# Editing a nanobody against an ESX-1 secretion-associated protein

The starting design is a nanobody of 115 residues that sets its three CDR loops against a helical surface of its target, an ESX-1 secretion-associated protein from Mycobacteriaceae. All structures and binding outcomes described here are computed predictions, not measurements.

Target sequence: MSADAFLNAMDDLFGAARQHGVSHSDTVRGMTPPPAPANWQSRAAEHLQERTQSLSRTNAAFAAEDDRVRSRVDAVSAAVNQGKTQMTSIKTDYRINRARLASVPNDPEVAARIAQLDRVRMQDGANTVQHTQSNLSAAMR

Starting nanobody: QVQLVESGGALVQPGGSLRLSCAASGFPINIYDVRWYRQAPGKEREWVAGMKRFTGSTSYEDSVKGRFTISRDDARNTVYLQMNSLKPEDTAVYYCNVGDVFEYWGQGTQVTVSS

The two are predicted to dock like this:
């Protein structure tokens, strides 16, 4: 899986969550991560999946406490929006700099620079999802 | 085009305050580590303050700790350095620096603390 495909997959987690963000229970249910790339050990993917499943279990308890729903929905929405904004910044910066470097083909130093950019931005994407999951957990108590 | 532009430098009296701005264009500043440096006449450039990307964890050089505060406004794509209790020793050109995979520098803004 390319860095671009990985970043799009991470970003899609926020799109699904936002589409369900009008319902507190649907927001929690909508956040199911895809598998991580094979060349990136799945530790981050396992953590994302576990956190999403933990969030899904929490929605049953959350539904039982409807009178606090409005405050928690706002906190959940804020956490998702913050994560989406970070993902947009990561993808924008990656695409601009990837294109700059790719304009100098067949140079081993440029190829090494591209590999570094790919690695760092993929890590930034994974960290953004993990940080968002932590913020969602905090918002749900 | 990638650019960092510092502003807010001025002449102030000892004990005064200033807020420096570092506005980024052509890239999203919030995914880069941000640092402030300063250079006094005849001296080497020295690190003053930093903010790590994502976490926003801040760090400060000992002589400015408690007086300077770094902050970031993602909507304006701008980093700030709030400088309080200014001393003549703080007189320098202040530079904004961002970096991780790529490194960018601003042109600097002059701060002068004098009675």
């Amino acid at each position: 899986m390319s860095a671009d495909a990985f970043l799009n997959a991470m970003d899609d987690l926020f799109g699904a969550a936002r589409q369900h963000g009008v319902s507190h229970s649907d927001t929690v249910r909508g956040m199911t991560p895809p598998p991580a790339p094979a060349n990136w050990q799945s530790r981050a993917a396992e953590h994302l999946q576990e956190r999403t499943q933990s969030l899904s279990r929490t929605n049953a308890a959350f539904a039982a406490e409807d009178d606090r729903v409005r405050s928690r929905v706002d906190a959940v929405s804020a956490a998702v929006n913050q994560g989406k904004t970070q993902m947009t910044s990561i993808k924008t910066d990656y695409r601009i700099n990837r294109a700059r470097l790719a304009s100098v083909p067949n140079d081993p130093e440029v190829a090494a620079r591209i590999a570094q950019l790919d690695r760092v931005r993929m890590q930034d994407g994974a960290n953004t999802v993990q940080h968002t999951q932590s913020n969602l957990s905090a918002a749900m108590r | 085009q990638v650019q960092l532009v510092e502003s807010g430098g001025a002449l102030v009296q000892p004990g005064g305050s200033l807020r420096l701005s570092c506005a980024a264009s052509g890239f999203p500043i919030n995914i880069y580590d941000v640092r402030w440096y300063r250079q006094a006449p005849g001296k080497e450039r020295e690190w003053v303050a930093g903010m790590k990307r994502f976490t926003g964890s801040t760090s400060y050089e000992d002589s400015v700790k408690g007086r300077f505060t770094i902050s970031r406004d993602d909507a304006r794509n701008t980093v700030y350095l709030q400088m309080n209790s200014l001393k003549p020793e703080d007189t320098a050109v202040y530079y904004c620096n961002v970096g991780d995979v790529f490194e960018y520098w601003g042109q600097g803004t002059q701060v002068t603390v004098s009675s």

Residues are numbered sequentially along each chain, not by an antibody scheme. In the binder's CDR1, P28 and I31 rest against target S89 and D93, I31 also meets target I90, and Y32 hydrogen-bonds to target D93. In CDR2, R53 forms a salt bridge with target D124, while F54 lies against target I90 and D124.

In CDR3, D100 pairs with target R121 but also sits near the like charge of target D124. Binder V101 covers target L117 and V120 and makes a backbone hydrogen bond to target R113, and binder F102 leans on target N97.

Each trial edits the best binder so far, called the reference, and is compared with it.

## The CDR2 and CDR3 contacts

Q: Does the R53->Y variant show enhanced predicted affinity over the starting design?

A: No, diminished. Binder R53 offers a positive charge to target D124, and tyrosine cannot replace that salt bridge. The lost pairing is a plausible cause, though the variant cannot be placed reliably enough to show what the ring does.

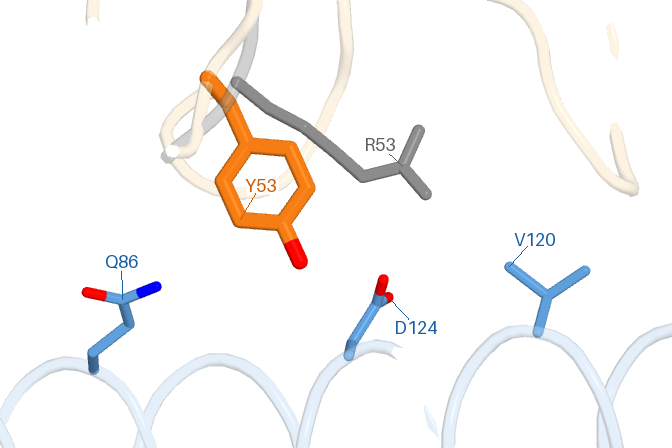
R53->Y is shown with the old side chain in gray, the new one in orange, and target Q86, V120 and D124 in blue. The close-ups each come from a single predicted structure, whose polar contacts are dashed; a bond that most other predictions lack is treated as absent in the text.

Q: Is there any binding benefit from V101->Y?

A: None. It is a predicted liability. The compact valine fits against the hydrophobic side chains of target L117 and V120, whereas the tyrosine variant has no dependable modelled position. The site may lack room for a large ring with a polar tip.

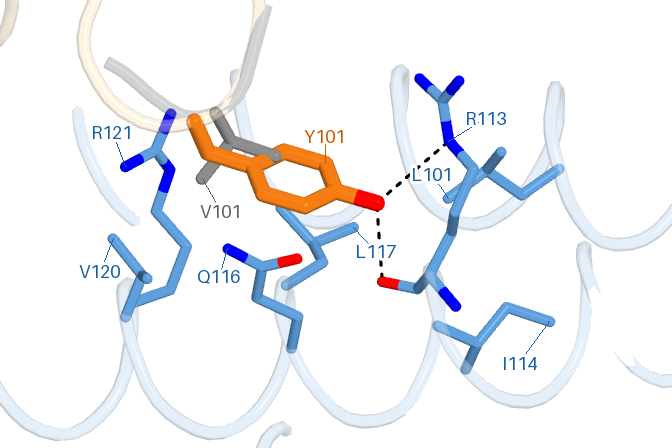
V101->Y is shown among target residues including R113, Q116, L117 and V120.

Q: Assume F54->M is introduced. Is binding predicted to drop?

A: No, it is predicted to stay level. Methionine keeps the contacts with target I90 and D124 and adds target Q86, while binder I31 reaches target R121. A flexible hydrophobic chain apparently substitutes for the ring. The starting design remains the reference.

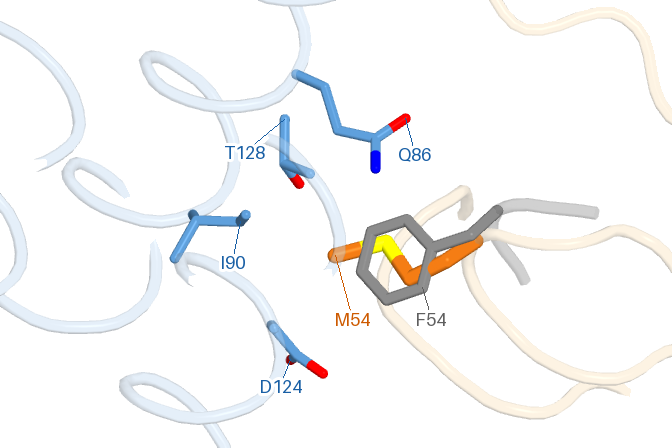
F54->M is shown beside target Q86, I90, D124 and T128.

## CDR2 and the edge of CDR1

Q: Does P28->N + R53->K enhance predicted affinity over the reference?

A: Yes, and this variant becomes the reference. Binder N28 only grazes target S89, where proline lies against both target S89 and D93. Binder K53 keeps the salt bridge to target D124, although it comes near the positive target R121. These contacts do not explain the gain, and neither edit can be credited alone.

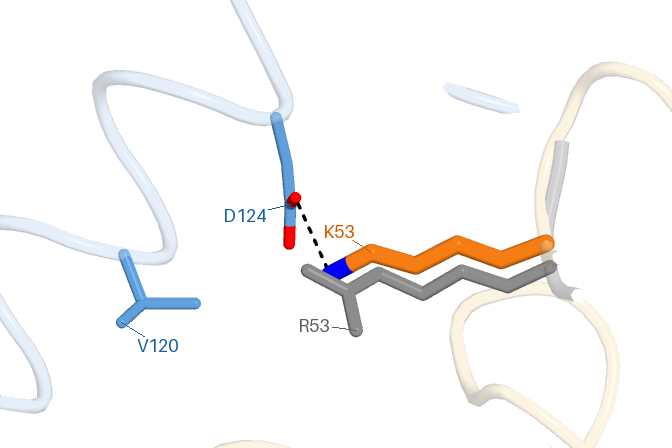
R53->K is shown with target V120 and D124.

Q: Any binding benefit from N28->H + F54->K?

A: None. The pair is a large predicted liability. Histidine sits more fully on target S89, but lysine gives up the ring's contacts with target Q86, I90 and D124 and merely brushes target N127. Binder Y32 also loses a hydrogen bond to target R121, and binder F102 leaves target R113. Lost hydrophobic packing at position 54 is a likely contributor, but the edits are not separated.

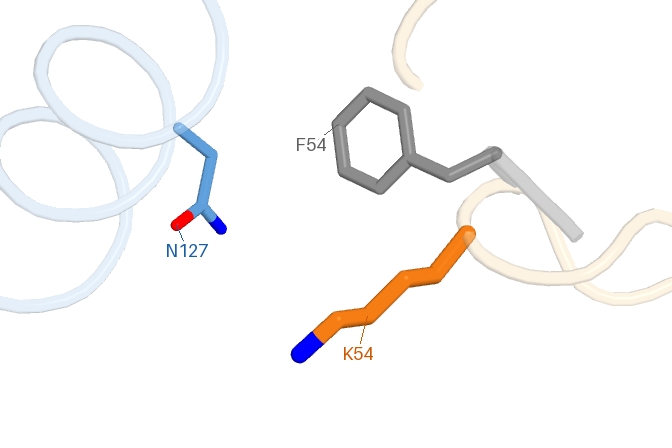
F54->K is shown near target N127, with the old binder laid onto the new pose.

Q: Suppose K53->Y is introduced. Is binding predicted to drop?

A: Yes, it is predicted to drop. Tyrosine lies against target D124 without lysine's salt bridge, and binder F54 trades target I90 for T128. Tyrosine has now fallen short of both arginine and lysine, which suggests that this position benefits from a positive charge.

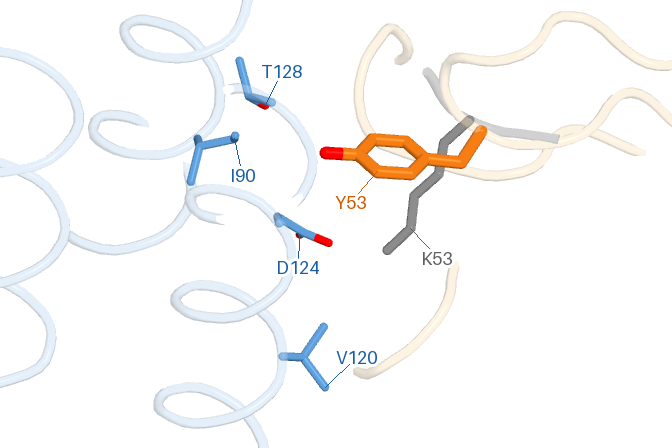
K53->Y is shown with target I90, V120, D124 and T128.

Q: Does the T55->S variant show enhanced predicted affinity?

A: No, comparable, so the reference stays. Threonine only skims target H131, and serine, one methyl group smaller, makes no lasting contact. There seems to be little to lose at this peripheral position.

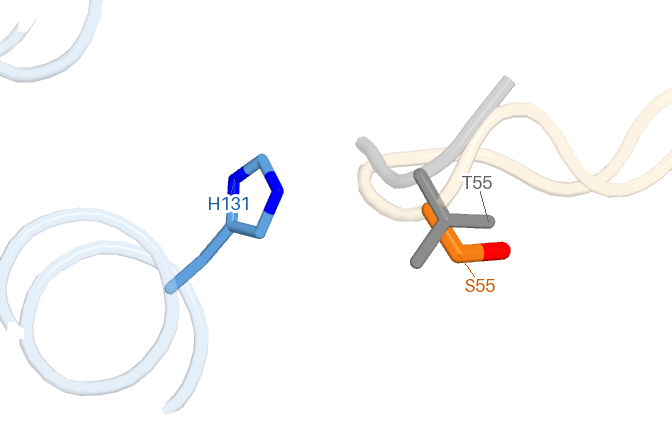
T55->S is shown near target H131.

## CDR1 and the charges at target D93 and R121

Q: Is there any binding benefit from Y32->M + D100->T?

A: None. The predicted loss is large. Binder Y32 hydrogen-bonds to target D93 and R121, while methionine hardly reaches either. Threonine at binder position 100 gives up the salt bridge to target R121 for a faint touch on target V120. Closer packing of binder N28 on target S89 does not compensate, nor does removing the like charge near target D124. Loosening both holds on target R121 at once may be the cause.

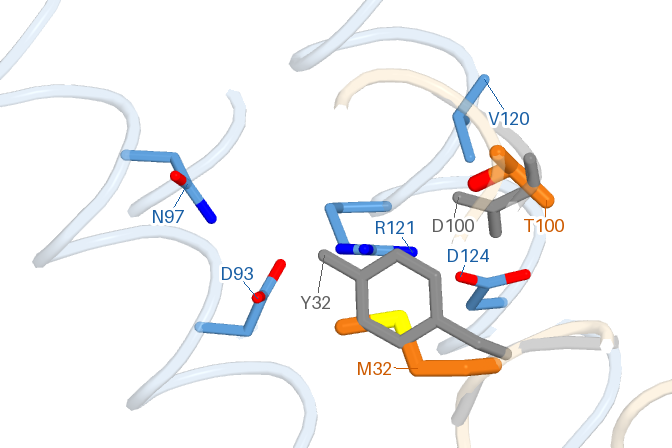
Y32->M + D100->T is shown with target D93, N97, V120, R121 and D124.

Q: Assume Y32->R + T55->M is introduced. Is binding expected to fall?

A: No, it is expected to hold level, and the reference is unchanged. Arginine replaces tyrosine's hydrogen bonds with a salt bridge to target D93, but brings its positive charge close to target R121. Attraction and repulsion may roughly cancel. Binder M55 loses the light touch on target H131 and finds no stable partner.

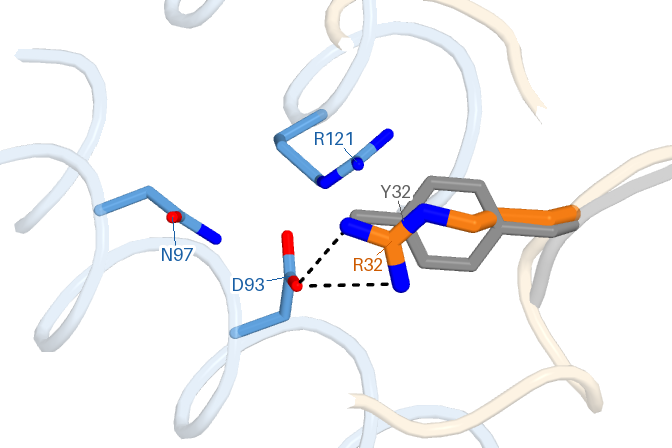
Y32->R is shown with target D93, N97 and R121.

Q: Does Y32->F + T55->S show enhanced predicted affinity over the reference?

A: Yes, enhanced, and both edits are carried forward. Lacking the hydroxyl, binder F32 gives up the hydrogen bonds to target D93 and R121 and instead rests against that arginine. Binder S55 stays clear of the target, and binder F54 loses contact with target I90. Because T55->S alone makes little difference to the same reference, Y32->F is the likelier source of the gain. Perhaps ring packing is worth more here than hydrogen bonds that must compete with water.

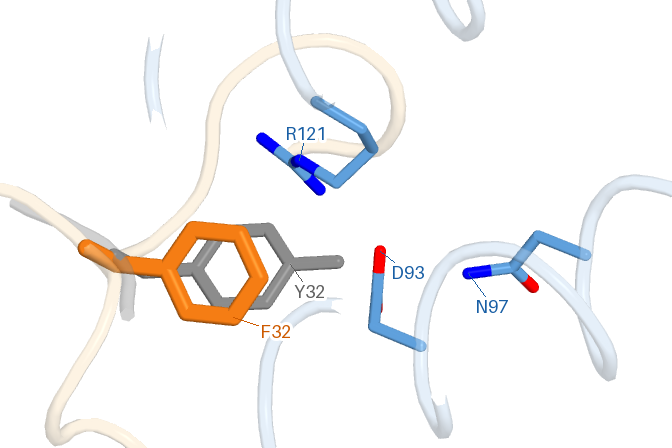
Y32->F is shown beside target D93, N97 and R121.

Q: Any binding benefit from I31->M + F32->Y?

A: None. It is predicted to be a liability. Methionine keeps isoleucine's contacts with target S89, I90 and D93 and adds target R121, while tyrosine hydrogen-bonds to target D93, N97 and R121. Elsewhere, binder N30 loses its hydrogen bond to target S89, and binder F54 regains target I90 but leaves target N127. The result fits a preference for phenylalanine at position 32, though methionine may share the blame. Added contacts need not improve a design.

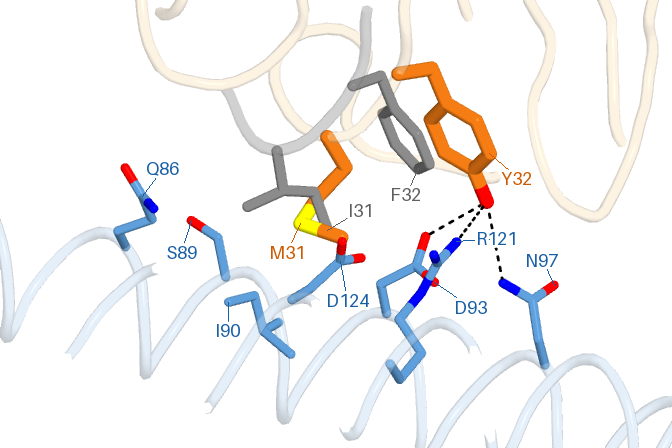
I31->M + F32->Y is shown with target residues including S89, I90, D93, N97 and R121.

## CDR2 and its neighboring loops

Q: Suppose N30->K + F54->K is introduced. Is binding predicted to drop?

A: Yes, it is predicted to drop sharply. In the reference, binder N30 hydrogen-bonds to target S89, and binder F54 lies against target Q86, D124 and N127. The variant has no trustworthy placement, so its contacts are unknown. Both trials containing F54->K fare very poorly, which casts suspicion on a charge there without isolating it.

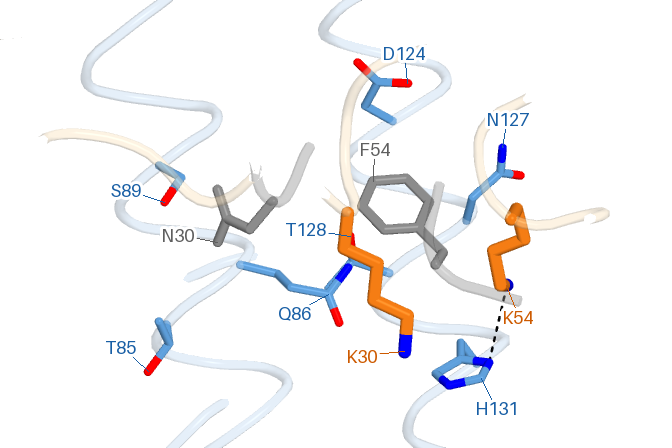
N30->K + F54->K is shown with target residues including Q86, S89, D124 and N127.

Q: Does S55->K + D100->R enhance predicted affinity?

A: No, it is greatly diminished. Binder S55 has no regular contact to lose, but binder D100 pairs with target R121, and arginine would turn that attraction into repulsion. This explanation is tentative, since the edits come together and the variant's position on the target is uncertain.

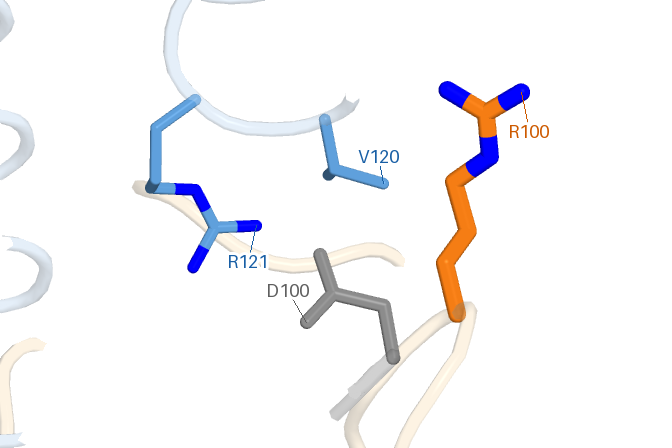
D100->R is shown near target V120 and R121, with the variant laid onto the earlier design's pose.

Q: Is there any binding benefit from I31->M + K53->W?

A: None. It is a severe predicted liability, and no convincing bound arrangement emerges. The edits replace the branched side chain lying on target S89, I90 and D93 and remove the charge paired with target D124. The outcome agrees with the earlier aromatic edits at binder position 53, although I31->M may contribute.

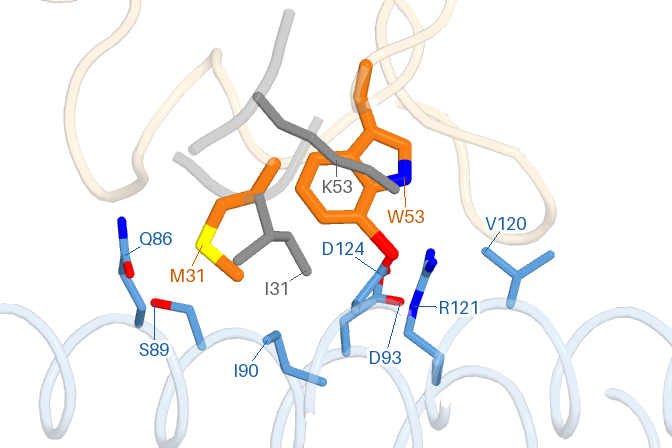
I31->M + K53->W is shown with target residues including S89, I90, D93, R121 and D124.

Q: Assume F54->L is introduced. Is binding predicted to drop?

A: No, it is predicted to rise, and the variant becomes the reference. Leucine keeps the contacts with target Q86 and N127, leaves target D124, and reaches target T128 and H131, with a backbone hydrogen bond to the histidine. Binder N30 gains a backbone hydrogen bond to target Q86, and binder K53 is no longer close to target R121. The smaller, branched side chain may let the loop settle better than phenylalanine or methionine does.

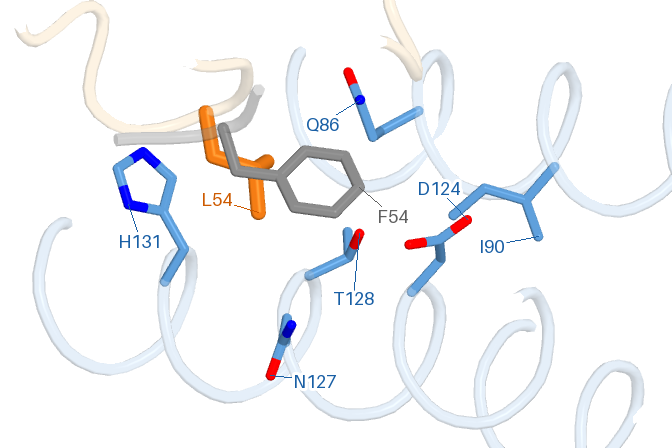
F54->L is shown with target Q86, I90, D124, N127, T128 and H131.

## The whole interface

The best design carries P28->N + Y32->F + R53->K + F54->L + T55->S. It is predicted to bind far better than the starting design, and its interface is modelled with confidence.

Final nanobody: QVQLVESGGALVQPGGSLRLSCAASGFNINIFDVRWYRQAPGKEREWVAGMKKLSGSTSYEDSVKGRFTISRDDARNTVYLQMNSLKPEDTAVYYCNVGDVFEYWGQGTQVTVSS

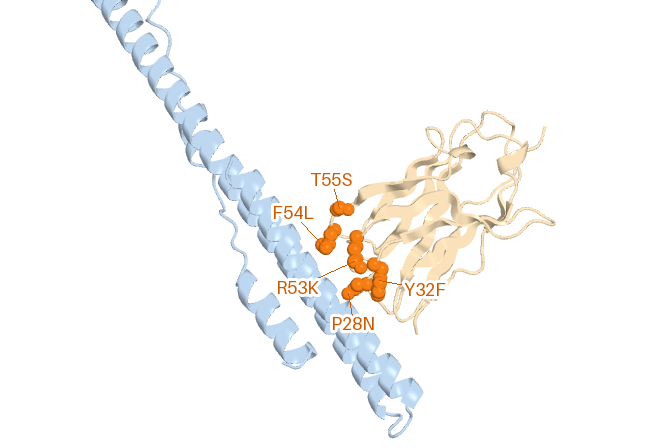
The final complex is shown with the target in pale blue, the binder in pale orange, and the side chains that differ from the start as orange spheres.

The predictions favor a binder with two complementary charges: a positive side chain at 53 for target D124, and aspartate at 100 for target R121. Around these they favor modest hydrophobic side chains, with I31 on target I90, L54 along target Q86, N127, T128 and H131, and V101 on target Q116, L117 and V120. Binder N30 supplies hydrogen bonds to target Q86 and S89, and binder F102, never edited, covers target N97 and L101. Phenylalanine appears preferable at binder position 32, although it has no clear contact in the final complex, and position 55 seems tolerant.

In the binder, the predictions argue against aromatic rings at 53 and tyrosine at 101. On the weaker evidence of paired edits, they also discourage lysine at 54, methionine at 31, and removing or reversing the negative charge at 100.